A patch that mixes aromatic rings, charged side chains and exposed backbone poses an awkward chemical problem: a binder has to cover the greasy parts while making up for the water it strips from the polar ones. The DUF2591 domain-containing protein presents such a patch, spread across helices, short strands and loops. The binder here is an antibody Fv, with its heavy chain (HC) and light chain (LC) each numbered sequentially. All structures and changes in binding come from a model's predictions for each variant, not from measurement.

Target sequence: MDYSKLSDGEISVRLAYFLKPKYSATIHPHESTGANLSWNWFNTVQNTGYFPLRRAEELFPAMKKHRIGLTPSGKTVWQASHESGISSTHRNPLRAVAIVYLLLKESANVQDNPA

Starting Fv: VH: QVQLTESGPGLVAPSQSLSITCTVSGFSLTRNSVHWVRQPPGKGLEWLVVIWLNGKAKYNSALKSRLSISKDNSKSQVFLKMNSLQTDDTAMYYCARNPLMDYWGQGTTLTVSS VL: DIELTQSPATLSVTPGDSVSLSCRASQSVEHDLHWYQQKSHESPRLLIKYASTLMSGIPSRFSGSGSGTDFTLSINSVETEDFGMYFCQQNDDYPYTFGGGTKLEIK

A model of the two together, with the target as the first chain:
């Protein structure tokens, strides 16, 4: 899997699979950089926005649990890294962390140095 | 096609060392981790160690003092060594790909007997 | 270490029966619980990843559910090819651990 080609909304939906498993997730209909989480409550569909690439609190517990590091790289880019050698760079540090997290979770498509 | 194949000595005397090799094809050791798992005859599975993309490893603490793991990325080989073998180390030894262990080798039997 | 306790140890069933296999973790493993099938003289085969996601090529009669500490593998209408050992496995924390297994055998 080449995560560098996915939108922020697509990354957010994939994160929800692991971090919000009690919800159904789709790309947010009005803010495509995030996801919409839906669930049933008394036969009524409920919805809420999920923006893990803009809300650090959505990712920090996973970052801490998996010991994902974050360092500056060049002028405007951040590198996320894990002790296994998995890393990712991006202008948005939360997206770099998210990609490292997804690589740790998705065995069949592990990518060690995304461009 | 993803494939893992274990090879080892088969029969070893107590107190000696085990050396087994996992040879992989269809994927790169620079992008995938390899795990070792053993299974004593008629018993369950015990996870032993992972070697990661960068050559670092994480060992089962119960066995850490006796295990070492290394790899040769260009030869697509992972090497497991276990020292001070005892009869209760008799097991089938498997290598498997990645944290999910979605592909397994056929296993190689180690018998520790005197 | 996270202990996984599987029950029952043995299920004796007739083809066509539906069954549920239990796996209980000694602490929460969130959704990092996976199910393997092992037939006699074979390597384990991953059936279900992350509690509920079927691996490609696995028949739809298999399903998984649960989170945290309590997990279930269900087989609707067992077929003769389904007999064998079933193990749960967690990769939430090191060391990775396996349950003791449930043997699914013909009645």
């Amino acid at each position: 899997m080449d995560y560098s080609k996915l939108s922020d909304g697509e990354i957010s939906v994939r994160l929800a699979y692991f971090l919000k498993p009690k919800y159904s997730a789709t790309i947010h209909p009005h803010e495509s950089t995030g996801a919409n989480l839906s669930w049933n409550w008394f036969n009524t569909v409920q919805n809420t926005g999920y923006f893990p690439l803009r809300r650090a609190e959505e990712l920090f517990p996973a970052m801490k649990k998996h010991r994902i590091g974050l360092t500056p790289s060049g002028k405007t880019v951040w590198q996320a890294s894990h002790e296994s050698g998995i890393s990712s760079t991006h202008r948005n540090p939360l997206r770099a962390v998210a990609i490292v997290y997804l690589l740790l979770k998705e065995s069949a498509n592990v990518q060690d140095n995304p461009a | 096609q993803v494939q893992l194949t274990e090879s080892g000595p088969g029969l070893v005397a107590p107190s000696q060392s085990l050396s087994i090799t996992c040879t992989v094809s269809g994927f790169s050791l620079t992008r995938n981790s390899v795990h070792w798992v053993r299974q004593p005859p008629g018993k369950g599975l015990e996870w032993l160690v992972v070697i990661w993309l960068n050559g670092k490893a994480k060992y089962n603490s119960a066995l850490k003092s006796r295990l070492s793991i290394s790899k040769d990325n260009s030869k697509s080989q992972v090497f497991l060594k276990m020292n001070s073998l005892q009869t209760d180390d008799t097991a089938m030894y498997y290598c498997a790909r990645n944290p999910l262990m979605d592909y397994w080798g056929q296993g190689t039997t180690l018998t520790v007997s005197s | 270490d996270i202990e996984l306790t599987q029950s029952p140890a043995t299920l004796s069933v007739t083809p066509g029966d539906s069954v549920s296999l239990s796996c209980r973790a000694s602490q929460s493993v969130e959704h990092d619980l996976h199910w393997y099938q092992q037939k006699s003289h074979e390597s384990p085969r991953l059936l279900i990843k992350y509690a509920s996601t079927l691996m490609s090529g696995i028949p739809s009669r298999f399903s998984g559910s649960g989170s945290g500490t309590d997990f279930t593998l269900s087989i609707n209408s067992v077929e003769t090819e389904d007999f064998g050992m079933y193990f749960c496995q967690q990769n939430d924390d090191y060391p990775y651990t396996f349950g003791g297994g449930t043997k699914l055998e013909i009645k």

At the outset, HC residues 52 to 54 lie against the target's Glu83 to Ile86, and HC Asn98 meets its Ser107. The LC covers the target's Tyr17, Phe18 and Pro21 and forms salt bridges with its Lys65 and Lys105. Each trial alters the incumbent, the best design so far, and is compared with it.

The first trial combines HC T30P with HC N54S. Thr30 has no steady contact, while Asn54 hydrogen-bonds to the backbone of the target's Glu83 and Ser84 and rests against Ser84 and Gly85. The variant is a poorer predicted binder. Ser54 still bonds to that backbone but gives up the close packing, and Pro30 makes no steady contact either. Lost packing or proline's backbone constraint could be responsible.

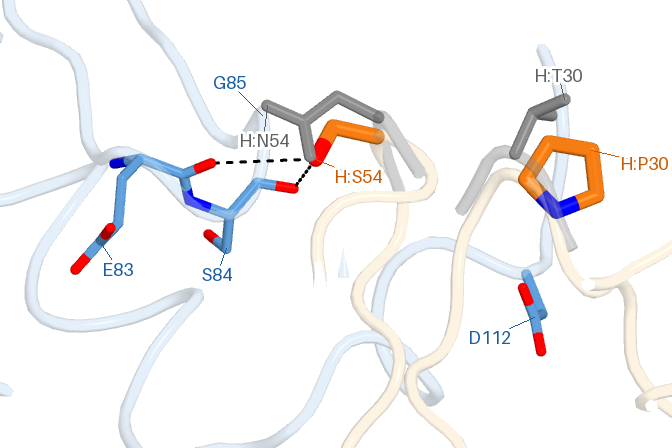
HC N54S and T30P with the target's Glu83, Ser84, Gly85 and Asp112; old side chains are gray, new ones orange and target residues blue. In every panel, a dashed line is a polar contact in that particular model; only those that persist from model to model count as bonds in the text.

Next come LC Y50A and LC T53D. Tyr50 lies against the target's Tyr17, Phe18 and Lys105 and hydrogen-bonds to the Lys105 backbone; Thr53 hydrogen-bonds to Tyr17. Predicted affinity is much lower. The Fv repositions, and Ala50 touches Tyr17 and Phe18 but not Lys105. Asp53 gains a salt bridge to the target's Arg14 but sits near the like-charged Glu106. Both the missing ring and the repulsion may contribute.

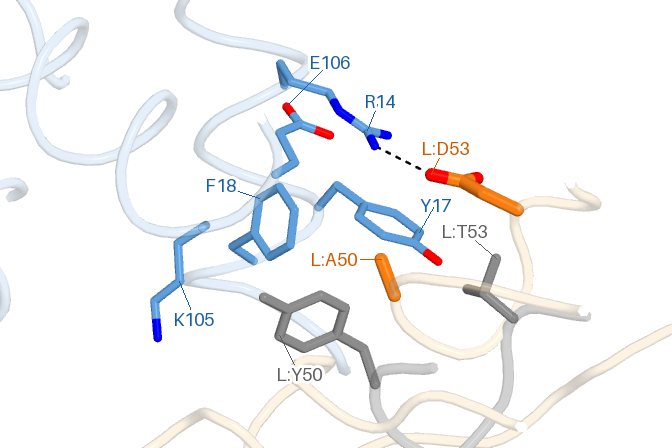
LC Y50A and T53D with the target's Arg14, Tyr17, Phe18, Lys105 and Glu106.

LC Y50V alone exchanges the ring that spans Tyr17, Phe18 and Lys105 for a branched aliphatic group. It underperforms in silico. In an altered pose, Val50 keeps Tyr17 and Phe18 but loses Lys105, and the LC Thr53 hydrogen bond disappears. Hydrophobicity without reach appears insufficient.

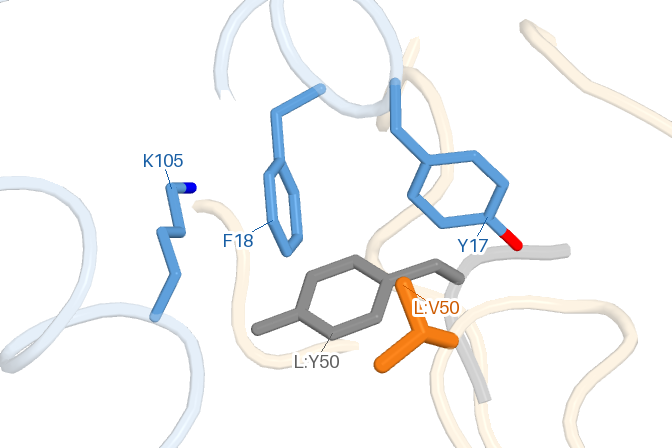
LC Y50V with the target's Tyr17, Phe18 and Lys105.

LC Y50N puts an amide in place of the same tyrosine, whose contacts include the Lys105 backbone bond. This is predicted to impair binding. Asn50 touches Phe18 and bonds to Tyr17 through backbone, but Lys105 is out of reach and the Thr53 bond is again lost. LC His31 and Asp32 add contacts with Tyr17 and Lys105, respectively, apparently without making up the difference.

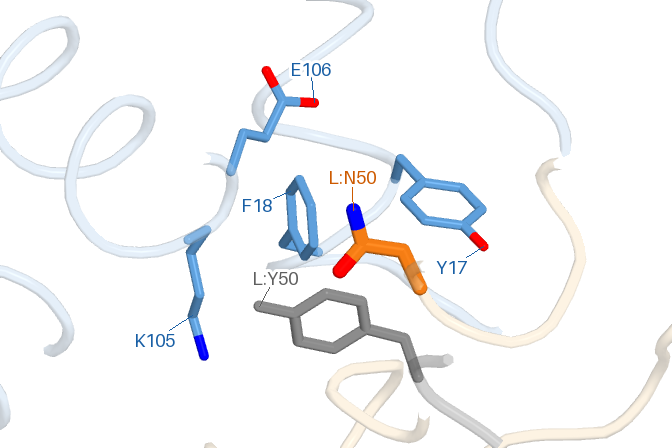
LC Y50N with the target's Tyr17, Phe18, Lys105 and Glu106.

LC Y50S retains a hydroxyl but removes the ring that meets Tyr17, Phe18 and Lys105. Predicted affinity is lower. The binder moves, Ser50 holds only Tyr17, and Thr53 loses its bond, although LC Asp92 gains a salt bridge to Lys105. Every replacement at position 50 has lost that residue's contact with Lys105, suggesting that tyrosine is valuable for bridging the aromatic patch and this lysine.

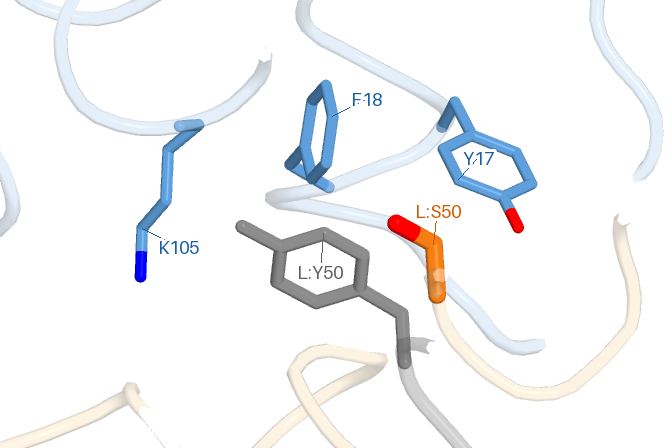
LC Y50S with the target's Tyr17, Phe18 and Lys105.

HC L53H replaces a leucine resting on the target's Ile86. The result is a far poorer predicted binder. His53 meets Gly85 instead, the Fv shifts, and neighboring HC Asn54 loses its hold on Glu83 and Ser84, while HC Lys58 gains a salt bridge to Glu83. A polar imidazole probably makes a poor partner for isoleucine and unsettles the loop.

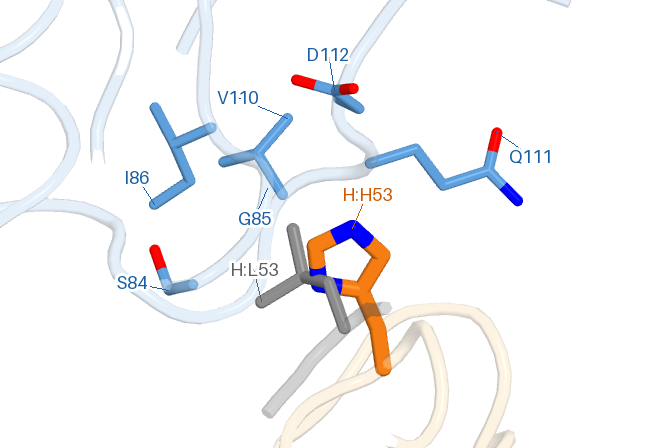
HC L53H with the target's Ser84, Gly85, Ile86, Val110, Gln111 and Asp112.

The following trial pairs HC P99G with LC T53E. Pro99 only grazes the target's Leu104, and Thr53 hydrogen-bonds to Tyr17. The pair underperforms in silico. With the binder displaced, Gly99 brushes Ala108, Glu53 both bonds to and lies against Tyr17, and HC Arg31 and Asn32 reach the target's Asp112. These contacts do not explain the decline, though glycine may make its loop too flexible.

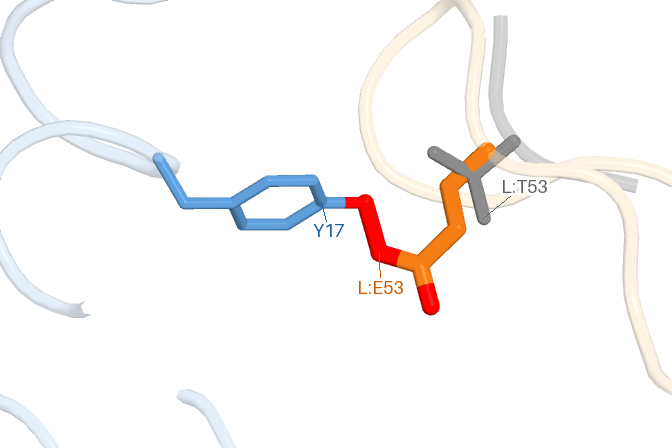
LC T53E with the target's Tyr17.

LC H31R changes a histidine that sits against the target's Pro21. It is predicted to improve binding and becomes the incumbent. Arg31 extends across both Tyr17 and Pro21, and the accompanying movement brings LC framework Ser67 onto Pro21, while HC Asn54 loses its main-chain bond to Ser84. Arginine's length and flat guanidinium group probably let it cover more of these rings.

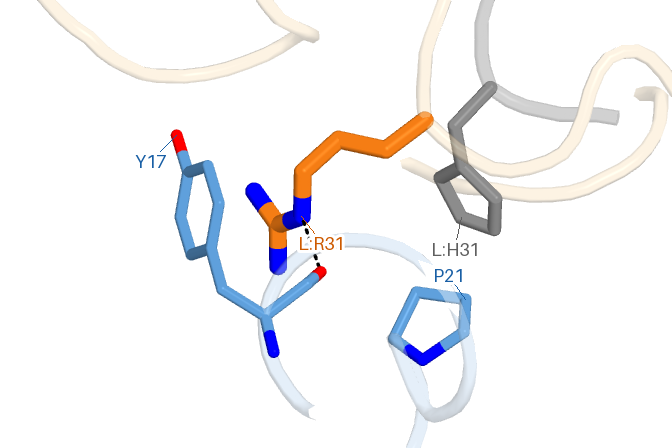
LC H31R with the target's Tyr17 and Pro21.

On that background come HC P99H and LC N91T. Pro99 makes only glancing contact with the target's Leu104 and Ser107, and Asn91 has no steady partner. Predicted affinity is higher, so both replacements carry forward. His99 lies against Lys105 and hydrogen-bonds to Ser107, whereas Thr91 has no steady contact. A polar ring plausibly suits this polar stretch, but an indirect effect of Thr91 cannot be excluded.

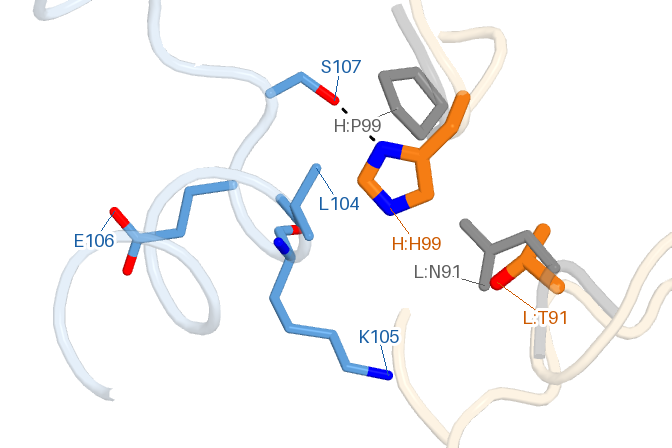
HC P99H and LC N91T with the target's Leu104, Lys105, Glu106 and Ser107.

LC R31K swaps one cation for another. In the incumbent, Arg31 touches the target's Tyr17, Phe18 and Pro21 and hydrogen-bonds to the Tyr17 backbone. The lysine variant is a poorer predicted binder. Lys31 retains only Pro21, which suggests that the shape and hydrogen-bonding capacity of guanidinium matter more than positive charge alone.

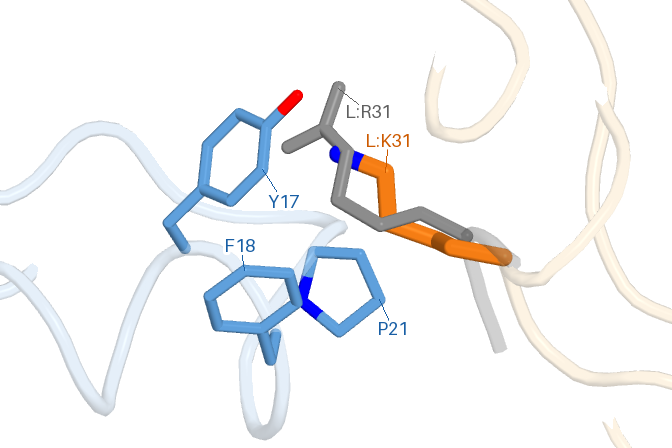
LC R31K with the target's Tyr17, Phe18 and Pro21.

HC H99R is then tried with LC R31H. His99 engages the target's Lys105 and Ser107, and Arg31 spans Tyr17, Phe18 and Pro21. Together the replacements are predicted to impair binding. The pose changes, His31 touches only Pro21, and LC Ser67 loses its contact. Arg99 has a backbone hydrogen bond with Ser107 but brings positive charge near Lys105. The reversion fits the earlier results at position 31, and repulsion may add to the cost.

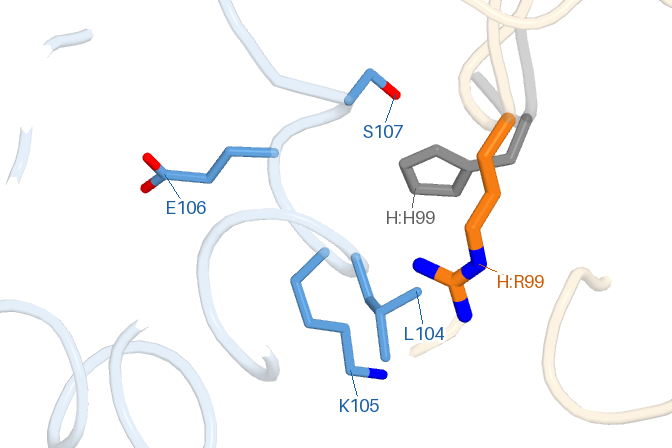
HC H99R with the target's Leu104, Lys105, Glu106 and Ser107.

LC D92Y replaces an aspartate salt-bridged to the target's Lys65. Predicted affinity is essentially unchanged, and the incumbent stays. Tyr92 lies against Lys65 and makes a backbone hydrogen bond with it. Lysine offers a hydrocarbon stem as well as a charged tip, so packing may compensate for the lost ion pair.

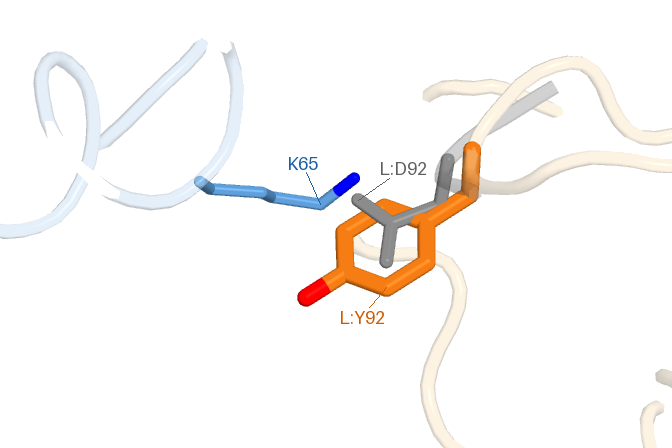
LC D92Y with the target's Lys65.

HC L53F alters a leucine that now only skims the target's Ser84, Ile86 and Asn109. It outperforms the incumbent in silico and takes its place. Phe53 sits firmly against those residues and Gly85. HC Asn98, HC His99 and LC Arg31 gain bonds to the backbone of Ser107, Glu106 and Pro21, respectively, although His99 loses its Ser107 bond and LC Tyr50 its Tyr17 contact. Given the histidine result, this spot seems to favor nonpolar bulk, not just any ring.

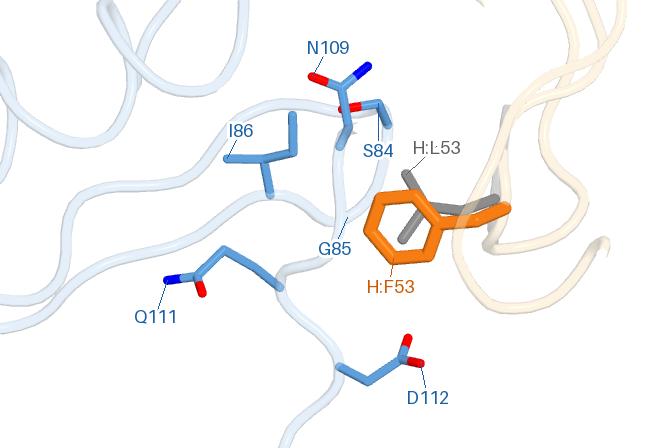
HC L53F with the target's Ser84, Gly85, Ile86, Asn109, Gln111 and Asp112.

LC D32H replaces the aspartate that forms a salt bridge with the target's Lys105. Predicted affinity falls. His32 touches Phe18 and Lys105 and hydrogen-bonds to Tyr101, but HC Asn98 lets go of Ser107 and HC His99 moves its backbone bond from Glu106 to Lys105. The new contacts apparently cannot replace the ion pair and the arrangement around it.

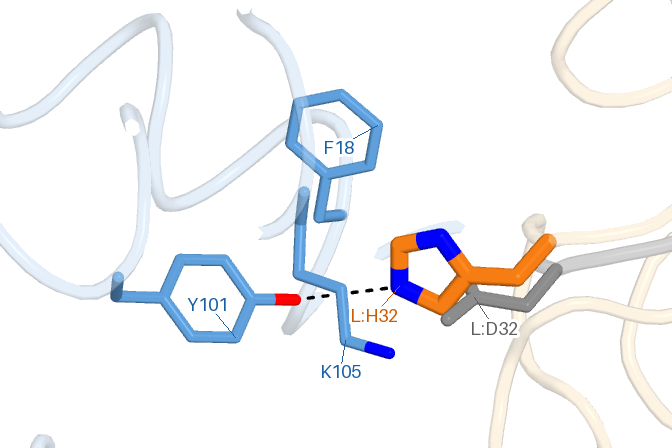
LC D32H with the target's Phe18, Tyr101 and Lys105.

HC W52R exchanges a tryptophan lying across the target's His82, Glu83 and Ser84. The variant underperforms by a wide margin in silico. Arg52 touches only Ser84 and forms no salt bridge with Glu83. As the Fv shifts, HC Asn54 loses Gly85, and LC Ser52 takes over the Tyr17 bond from Thr53. The broad, rigid indole probably seats the binder in a way that a flexible cation cannot.

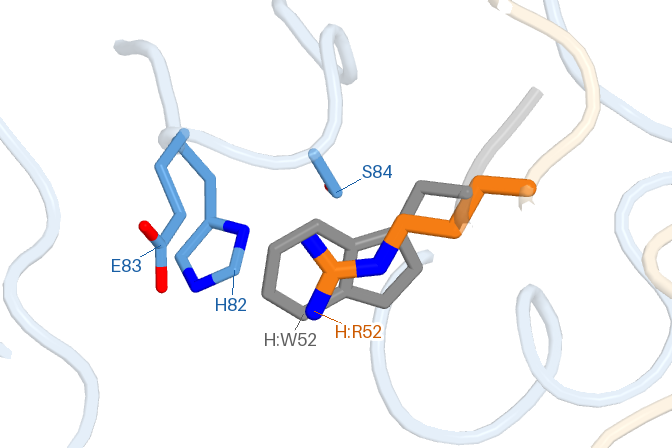
HC W52R with the target's His82, Glu83 and Ser84.

HC R97S shortens an arginine that has only marginal contact with the target's Ser107. It is a poorer predicted binder. Ser97 has no steady contact, and its neighbors Asn98 and His99 lose their bonds to the Ser107 and Glu106 backbone. Arg97 likely supports the shape of this HC loop, so a residue can matter while hardly meeting the target.

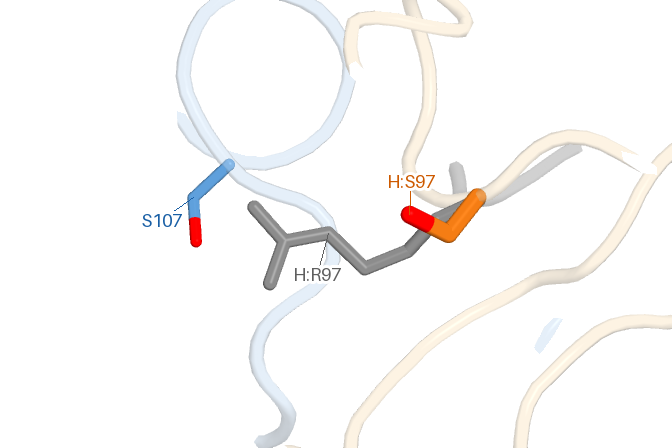
HC R97S with the target's Ser107.

The best design overall carries HC L53F and P99H with LC H31R and N91T. It is a far better predicted binder than the starting Fv, and its interface is modelled with confidence.

Final Fv: VH: QVQLTESGPGLVAPSQSLSITCTVSGFSLTRNSVHWVRQPPGKGLEWLVVIWFNGKAKYNSALKSRLSISKDNSKSQVFLKMNSLQTDDTAMYYCARNHLMDYWGQGTTLTVSS VL: DIELTQSPATLSVTPGDSVSLSCRASQSVERDLHWYQQKSHESPRLLIKYASTLMSGIPSRFSGSGSGTDFTLSINSVETEDFGMYFCQQTDDYPYTFGGGTKLEIK

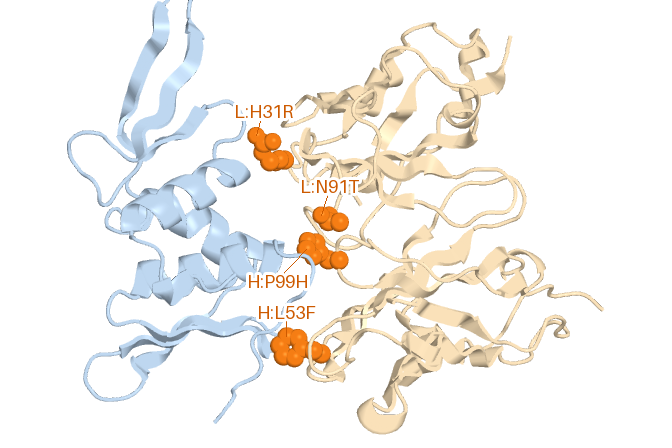
The whole final complex, with the target in pale blue, the binder in pale orange and side chains that differ from the start as orange spheres.

The predictions favor broad side chains over the target's His82 to Ile86: tryptophan at HC 52 and nonpolar phenylalanine at HC 53, with HC Asn54 bonding to the backbone beside them. Over the target's Tyr17, Phe18 and Pro21, they favor the reach of LC Arg31 and Tyr50, with LC Thr53 bonding to Tyr17. The target's Lys105 is best served by that tyrosine and an acid at LC 32, while its Lys65, paired with LC Glu30, accepts either aspartate or tyrosine at LC 92. Along the target's Glu106 and Ser107, the favored design places hydrogen-bonding groups at HC 98 and 99, backed by HC Arg97, though His99 was only introduced together with LC Thr91.

The predictions disfavor smaller residues at LC 50, lysine or histidine at LC 31, histidine at HC 53 or LC 32, arginine at HC 52 and serine at HC 97. Placing like charges near the target's Lys105 or Glu106 also looks unfavorable, although that evidence comes only from paired replacements.